User: How does this minibinder sit on its target, an Immunity MXAN-0049 domain-containing protein from Negativicutes?
Target: MKYYIMYAETAVEEYFKPNDMLKDELMEGCLNSEFQYLNHEAIESEISEDGGLEFPDFVISGCVPLISDKFKRLLDDLKVDNLFYKPIIFTFNSLGIKEYYYLALPPRINCLNWDESNIQAEENEFLTEGELIQEAEDIVINDYAVGNYKIFKLANVTNQEIIVTEEIKNIIEEAKLENVYFAELKGVD
Starting binder: MRFNLRAFYAFQELKRHVRIRMRNGANPEELLEFAERYLGRNIKDAEFREEFMEEAKELIEKKQ

Structure prediction before any mutation:
């Protein structure tokens, strides 16, 4: 089966930016996929002043993946029901703007081929002292270990790539969502 | 340490997008231009921008 990395462009000046406070609030749950630090309650957040005022269907800011209401409804129609969702209302109060999004966190799946993925481990200067990080430089996944998951992240590594099946990639592309792109994951064993 | 986590997020995001662009055939000059735009848009601290830019250069050169 073919898999794709789903991503958003992050340097488009016209697109809005989540502010740093929102990212700080969400990052612990997003970084390690520890949903216990998140809840399903909607939050309201003012957008960053140094971003634009366009609101695409997909935004990734750091490890925080955000989808539009339109994107969320597409996933609901496809019966993709294994993601964690948290509603987020983005505002720009001086213009009376409200834009409805979801934090959308895929599950982390233990499907990485450790021998083939060129795993790098080093001390993490940016997190807790002495904690090692493990990152796959050349992602290789074991196809049969994915099971029935259609949208997922990798377990046991710091990689934040969102991986989708070819079926899901094709359907999302046909929906013509703004700012959703794909790169083929060639490492499938 | 929220500050450290922001730096971690920013750098992980930059590396992820550099790798994605490599997979899509971007040449080293295009990758460096992207890294510079990303850092200018997303990192306010000049010392972090310089540090992250040097790390991006190493990543891009390593894959050559």
């Amino acid at each position: 089966m073919k898999y794709y990395i789903m991503y958003a462009e992050t340097a488009v000046e016209e697109y809005f930016k989540p502010n740093d406070m929102l990212k700080d609030e969400l990052m612990e749950g997003c970084l390690n996929s520890e949903f216990q630090y998140l809840n399903h309650e909607a939050i309201e957040s003012e957008i960053s002043e140094d971003g634009g005022l366009e609101f695409p269907d997909f935004v990734i800011s750091g490890c925080v993946p955000l989808i539009s209401d339109k994107f969320k409804r597409l996933l609901d129609d496809l019966k993709v029901d294994n993601l964690f969702y948290k509603p987020i209302i983005f505002t720009f109060n001086s213009l009376g703007i409200k834009e409805y999004y979801y934090l959308a966190l895929p599950p982390r799946i233990n499907c990485l081929n450790w021998d083939e993925s060129n795993i790098q481990a080093e001390e993490n200067e940016f997190l807790t002292e002495g904690e090692l990080i493990q990152e796959a430089e050349d992602i290789v996944i074991n196809d049969y270990a994915v099971g029935n998951y259609k949208i997922f992240k990798l377990a046991n590594v710091t990689n934040q790539e969102i991986i989708v099946t070819e079926e899901i990639k094709n359907i999302i592309e046909e929906a013509k969502l703004e700012n959703v792109y794909f790169a083929e994951l060639k490492g499938v064993d | 340490m929220r500050f450290n986590l922001r730096a971690f997020y920013a750098f992980q995001e930059l590396k992820r997008h550099v790798r994605i662009r490599m997979r899509n055939g971007a040449n080293p000059e295009e990758l460096l231009e992207f890294a510079e735009r990303y850092l200018g848009r997303n990192i306010k601290d000049a010392e972090f921008r310089e540090e992250f830019m040097e790390e991006a250069k190493e990543l891009i050169e390593k894959k050559q």

Model: Helix 1 runs from target D24, M27 and F126, past the G62 loop, to I5 and Y7. Helix 2 meets the target's T10–K17 loop, and helix 3 reaches target F126, E137 and D138. All structures and binding effects here come from computation, not measurement.

User: What does F8I/I20M/R41Q do? F8 packs on target F126 and L127, and I20 on I5 and Y7. R41 lies against target A11 and K17 and hydrogen-bonds to that loop's backbone.

Model: It ranks worse, with no reliable pose. Glutamine may be too short to replace arginine's hydrogen bonds, though any of the edits could be responsible.

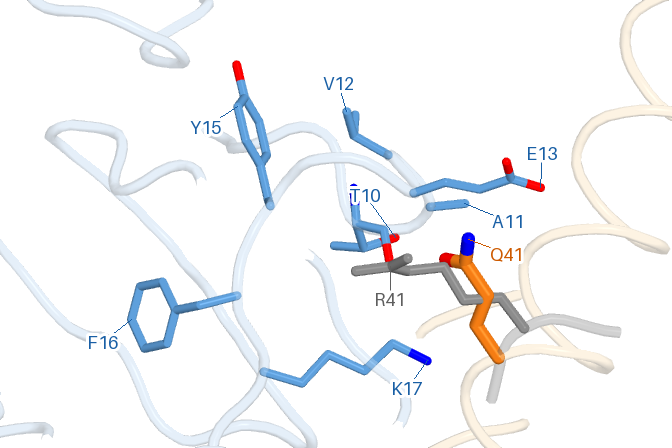
R41Q beside target V12, Y15 and K17, with the old side chain gray, the new orange and the target blue. The close-ups each come from a single predicted structure, whose polar contacts are dashed; the discussion ignores those that don't recur across predictions.

User: And F8Q/Y38Q/R41T? Y38 rests on target T10, near R41's loop contacts.

Model: Computed binding goes down, and the placement is uncertain. Shrinking both helix 2 residues plausibly loosens their hold on the loop.

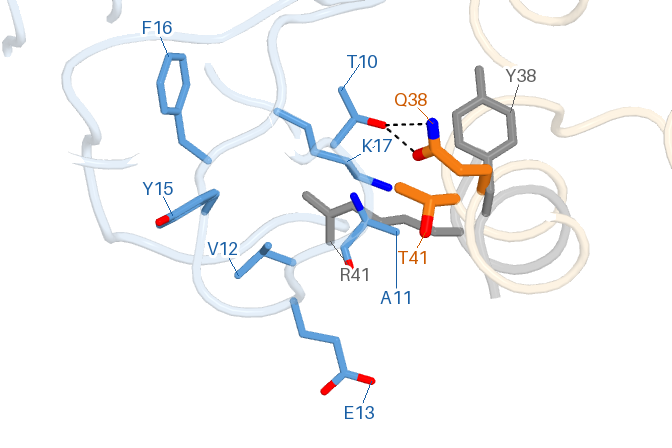
R41T and Y38Q with target T10, V12 and Y15.

User: What about I20L alone, against target I5 and Y7?

Model: It is predicted to be tolerated. Leucine keeps Y7 but loses I5, while binder F34 picks up target A11, perhaps compensating. The template remains the starting design.

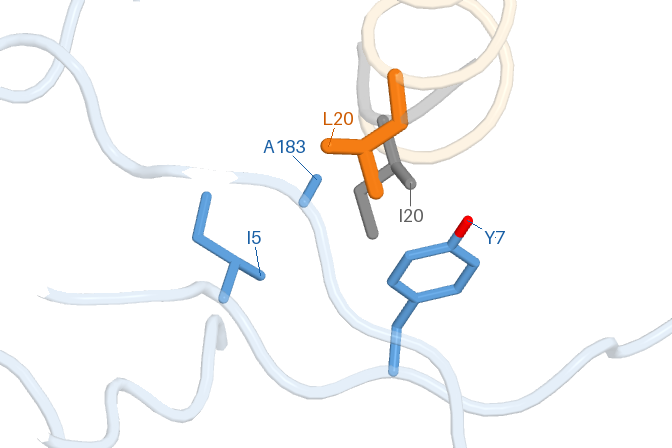
I20L with target I5, Y7 and A183.

User: How does F8Y/E13L/R37W/K44E fare? Besides F8's packing, binder E13 touches target S61 and hydrogen-bonds to G62's backbone. R37 and K44 only graze target A11 and D50.

Model: By the model, it is less likely to bind, and no dependable pose emerges. Leucine's side chain cannot hydrogen-bond, which is one possible cause.

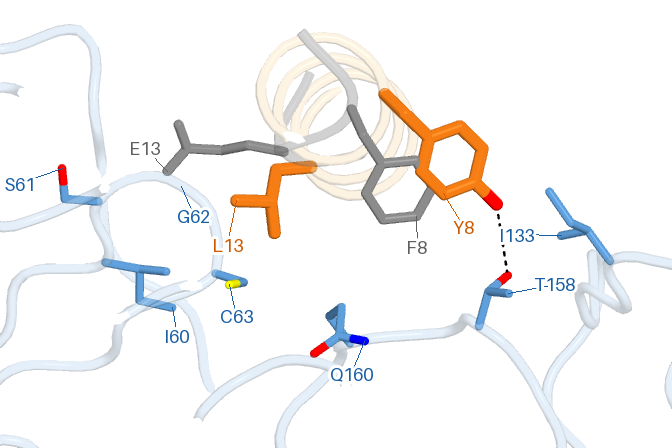
F8Y and E13L with target S61, G62 and C63.

User: Take R2V/R23K/R37I/F52Y. R2 hydrogen-bonds to target D24's backbone, R23 packs on I5, R37 brushes A11, and F52 meets F126.

Model: This is expected to reduce affinity. With no trustworthy pose, the contacts cannot explain why.

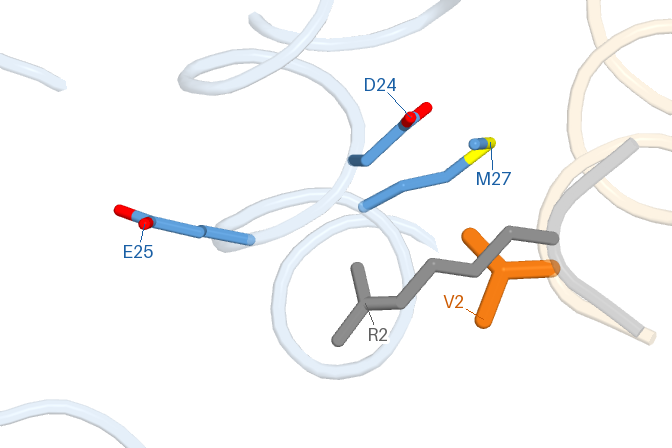
R2V with target D24, E25 and M27.

User: What of R6M/Y9H/R21E/K62M? Y9 packs on target M27, L31 and C63. R6 forms salt bridges with target D20 and D24, R21 with E9, and K62 with E137.

Model: The set is predicted to be damaging and leaves the pose unresolved. Histidine may underfill Y9's hydrophobic site, and glutamate at 21 could repel target E9.

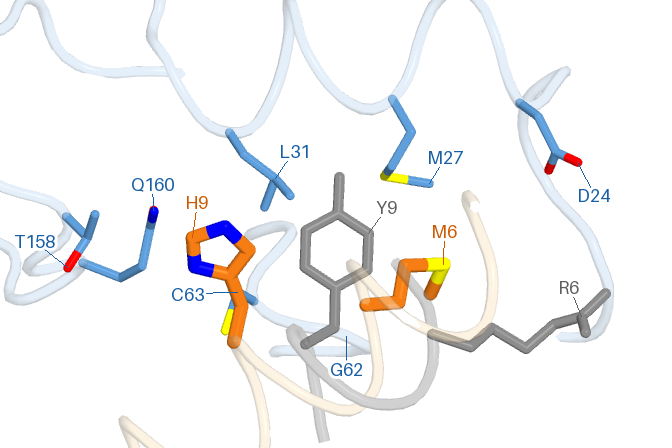
Y9H and R6M with target D24, M27, L31 and C63.

User: And K15N/R21N/R41K/N42L? K15 and R21 pair with target E135 and E9, R41 holds the loop backbone, and N42 skims target T10 and K17.

Model: It ranks worse, without a convincing pose. The lost salt bridges may matter, and lysine lacks arginine's branched array of hydrogen-bond donors.

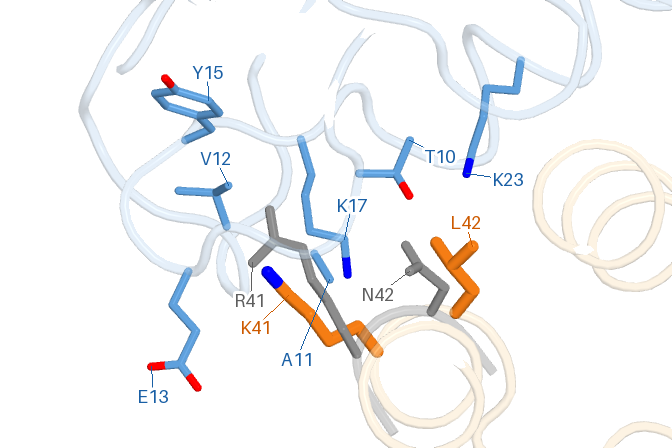
R41K and N42L, laid onto the earlier design's pose, with target T10, V12, Y15 and K17.

User: How about N24E/Y38L/K62R? N24 hydrogen-bonds to target Y7, Y38 rests on T10, and K62 pairs with E137.

Model: Computed binding hardly moves, so the template stays. Binder E24 packs on target A183, L38 only grazes T10 and A11, and R62 keeps the salt bridge. Neither the asparagine's hydrogen bond nor the tyrosine ring seems essential.

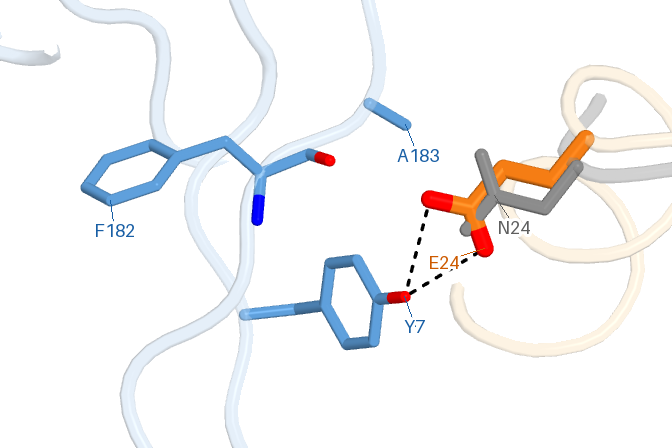
N24E with target Y7, F182 and A183.

User: What happens with R16D? R16 hydrogen-bonds to target G62's backbone and packs on Q160 and E161.

Model: It ranks far better and becomes the template. D16 hydrogen-bonds to target Q160's backbone and packs on E161, while binder Q12 gains target C63. Charge alone would argue against an acid near target E135 and E161. The shorter side chain probably fits better, and binder R19, which pairs with both glutamates, may offset the repulsion.

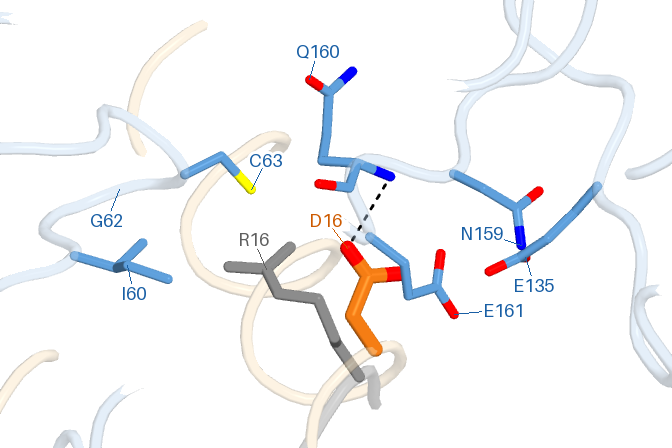
R16D with target G62, E135, Q160 and E161.

User: Then D16Q/R19Y/I20H/F52H? D16 and R19 make those contacts, I20 covers target I5 and Y7, and F52 touches F126.

Model: Computed binding drops sharply, with no credible pose. The likely costs are disrupting the D16–R19 arrangement and putting polar rings on hydrophobic patches, but they cannot be separated.

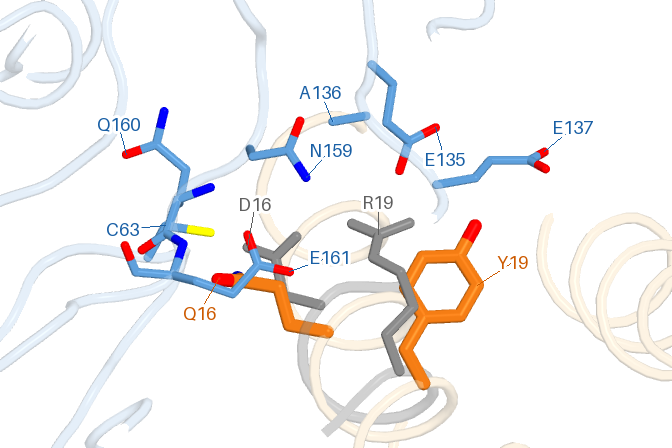
D16Q and R19Y with target E135, Q160 and E161.

User: And N4S/R19A/R21K/R37D? N4 and R37 just brush target F126 and A11. R19 bridges target E135 and E161, and R21 pairs with E9.

Model: By the model, it is much less likely to bind, and its position is unclear. Losing R19 may leave binder D16 facing the target's acids uncompensated, though no variant tests that alone.

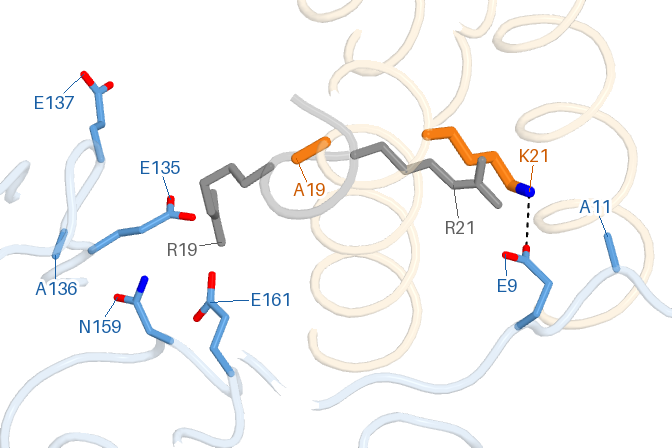
R19A and R21K with target E9, E135 and E161.

User: What about M1G/R6F/F8K/N42H? M1 has no steady contact. R6 pairs with target D20 and D24 and contacts L22 and M27. F8 packs on target N124, F126, L127 and T158, and N42 now hydrogen-bonds to T10's backbone.

Model: The combination is predicted to be advantageous and is the new template. F6 packs on target G62, K8 forms a salt bridge with E28, and H42 keeps the T10 bond. G1 stays free, while binder Y9 gains target E28 and G62. This end of helix 1 seems to reseat, suggesting that the earlier losses involving positions 6 and 8 reflect the particular replacements or their companion edits.

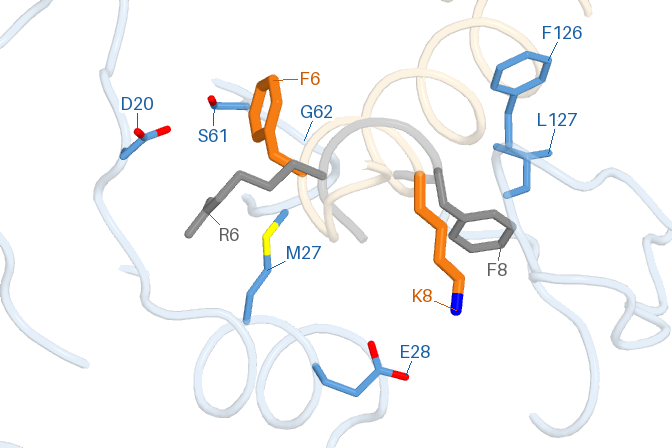
R6F and F8K with target E28, G62, F126 and L127.

User: How does G1Q/F34K/R37Q compare? G1 touches nothing steadily, F34 grazes target T10, and R37 now packs on A11 and hydrogen-bonds to its backbone.

Model: It ranks about level and is not kept. K34 gains a salt bridge with target E9, but Q37 largely leaves A11 and binder N24 loses its bond to target Y7. These changes may cancel.

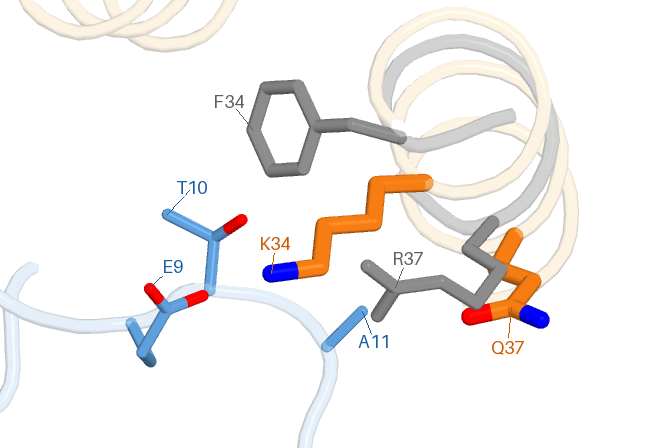
F34K and R37Q with target E9, T10 and A11.

User: And R2S/H17N/N24L? R2 now lacks a steady partner, H17 packs on target Y7, and N24 hydrogen-bonds to Y7 and touches A183.

Model: This is expected to enhance affinity and becomes the template. L24 packs on target Y7 and A183, while S2 and N17 make only glancing contacts. Leucine plausibly suits that hydrophobic surface better than asparagine or glutamate, though its share is not isolated.

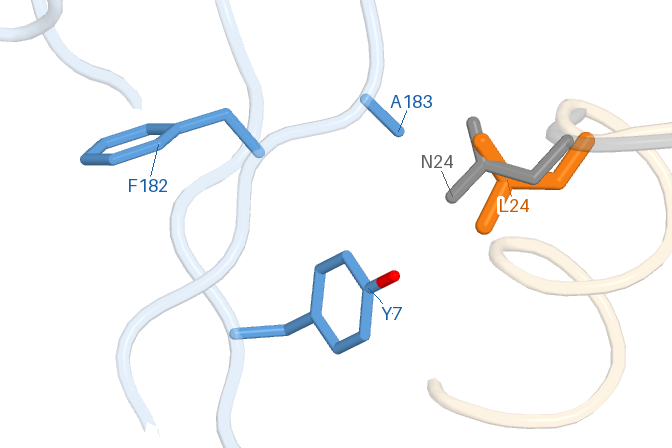
N24L with target Y7, F182 and A183.

User: What does E47D do? E47 packs on target F126.

Model: It is predicted to be neutral, and the template stands. Aspartate, apparently too short, makes no steady contact, and binder F52 and E55 lose target L127 and N124. Those contacts may contribute little.

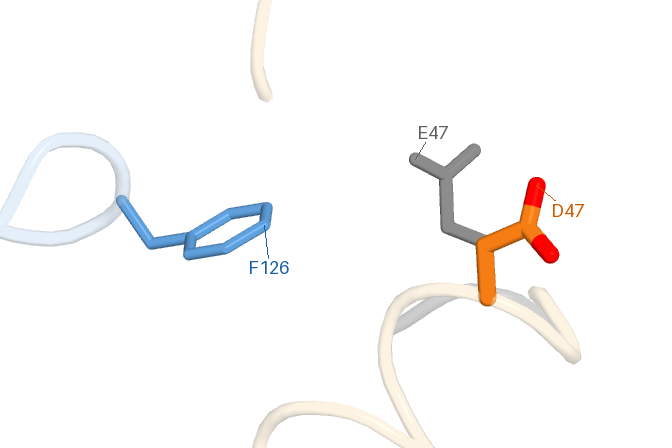
E47D with target F126.

User: Which design comes out best?

Model: The one carrying M1G/R2S/R6F/F8K/R16D/H17N/N24L/N42H. It ranks far better than the start, with a confidently predicted interface.
Final binder: GSFNLFAKYAFQELKDNVRIRMRLGANPEELLEFAERYLGRHIKDAEFREEFMEEAKELIEKKQ

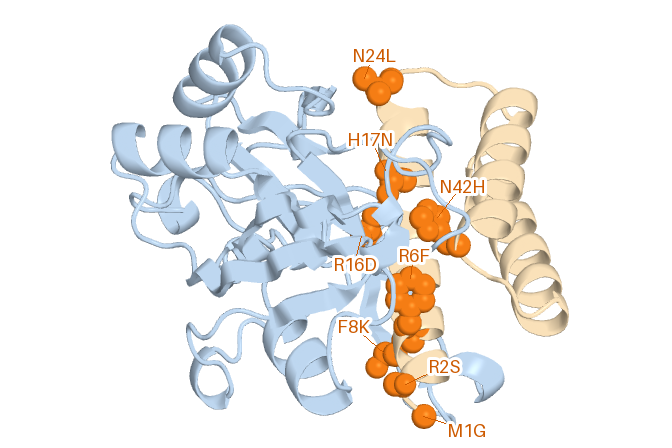
The final complex, target pale blue and binder pale orange, with side chains that differ from the start as orange spheres.

User: What does this target want from a binder?

Model: The predictions favor a helix 1 that mixes hydrophobic packing with well-placed charges. The clearest gain is short, acidic D16 at target Q160's backbone, with basic K15 and R19 meeting the nearby glutamates. Evidence from combined edits favors aromatic F6 and Y9 around target G62, K8 against E28, and aliphatic I20 and L24 over Y7. Binder E13 supplies backbone hydrogen bonds at target G62, R21 pairs with E9, and R41 anchors the T10–K17 loop.

Avoid arginine at 16, and be wary of replacing R19, R21 or R41: every variant doing so ranks worse, although always alongside other edits. Binder positions 1, 34, 47 and 62 appear more forgiving.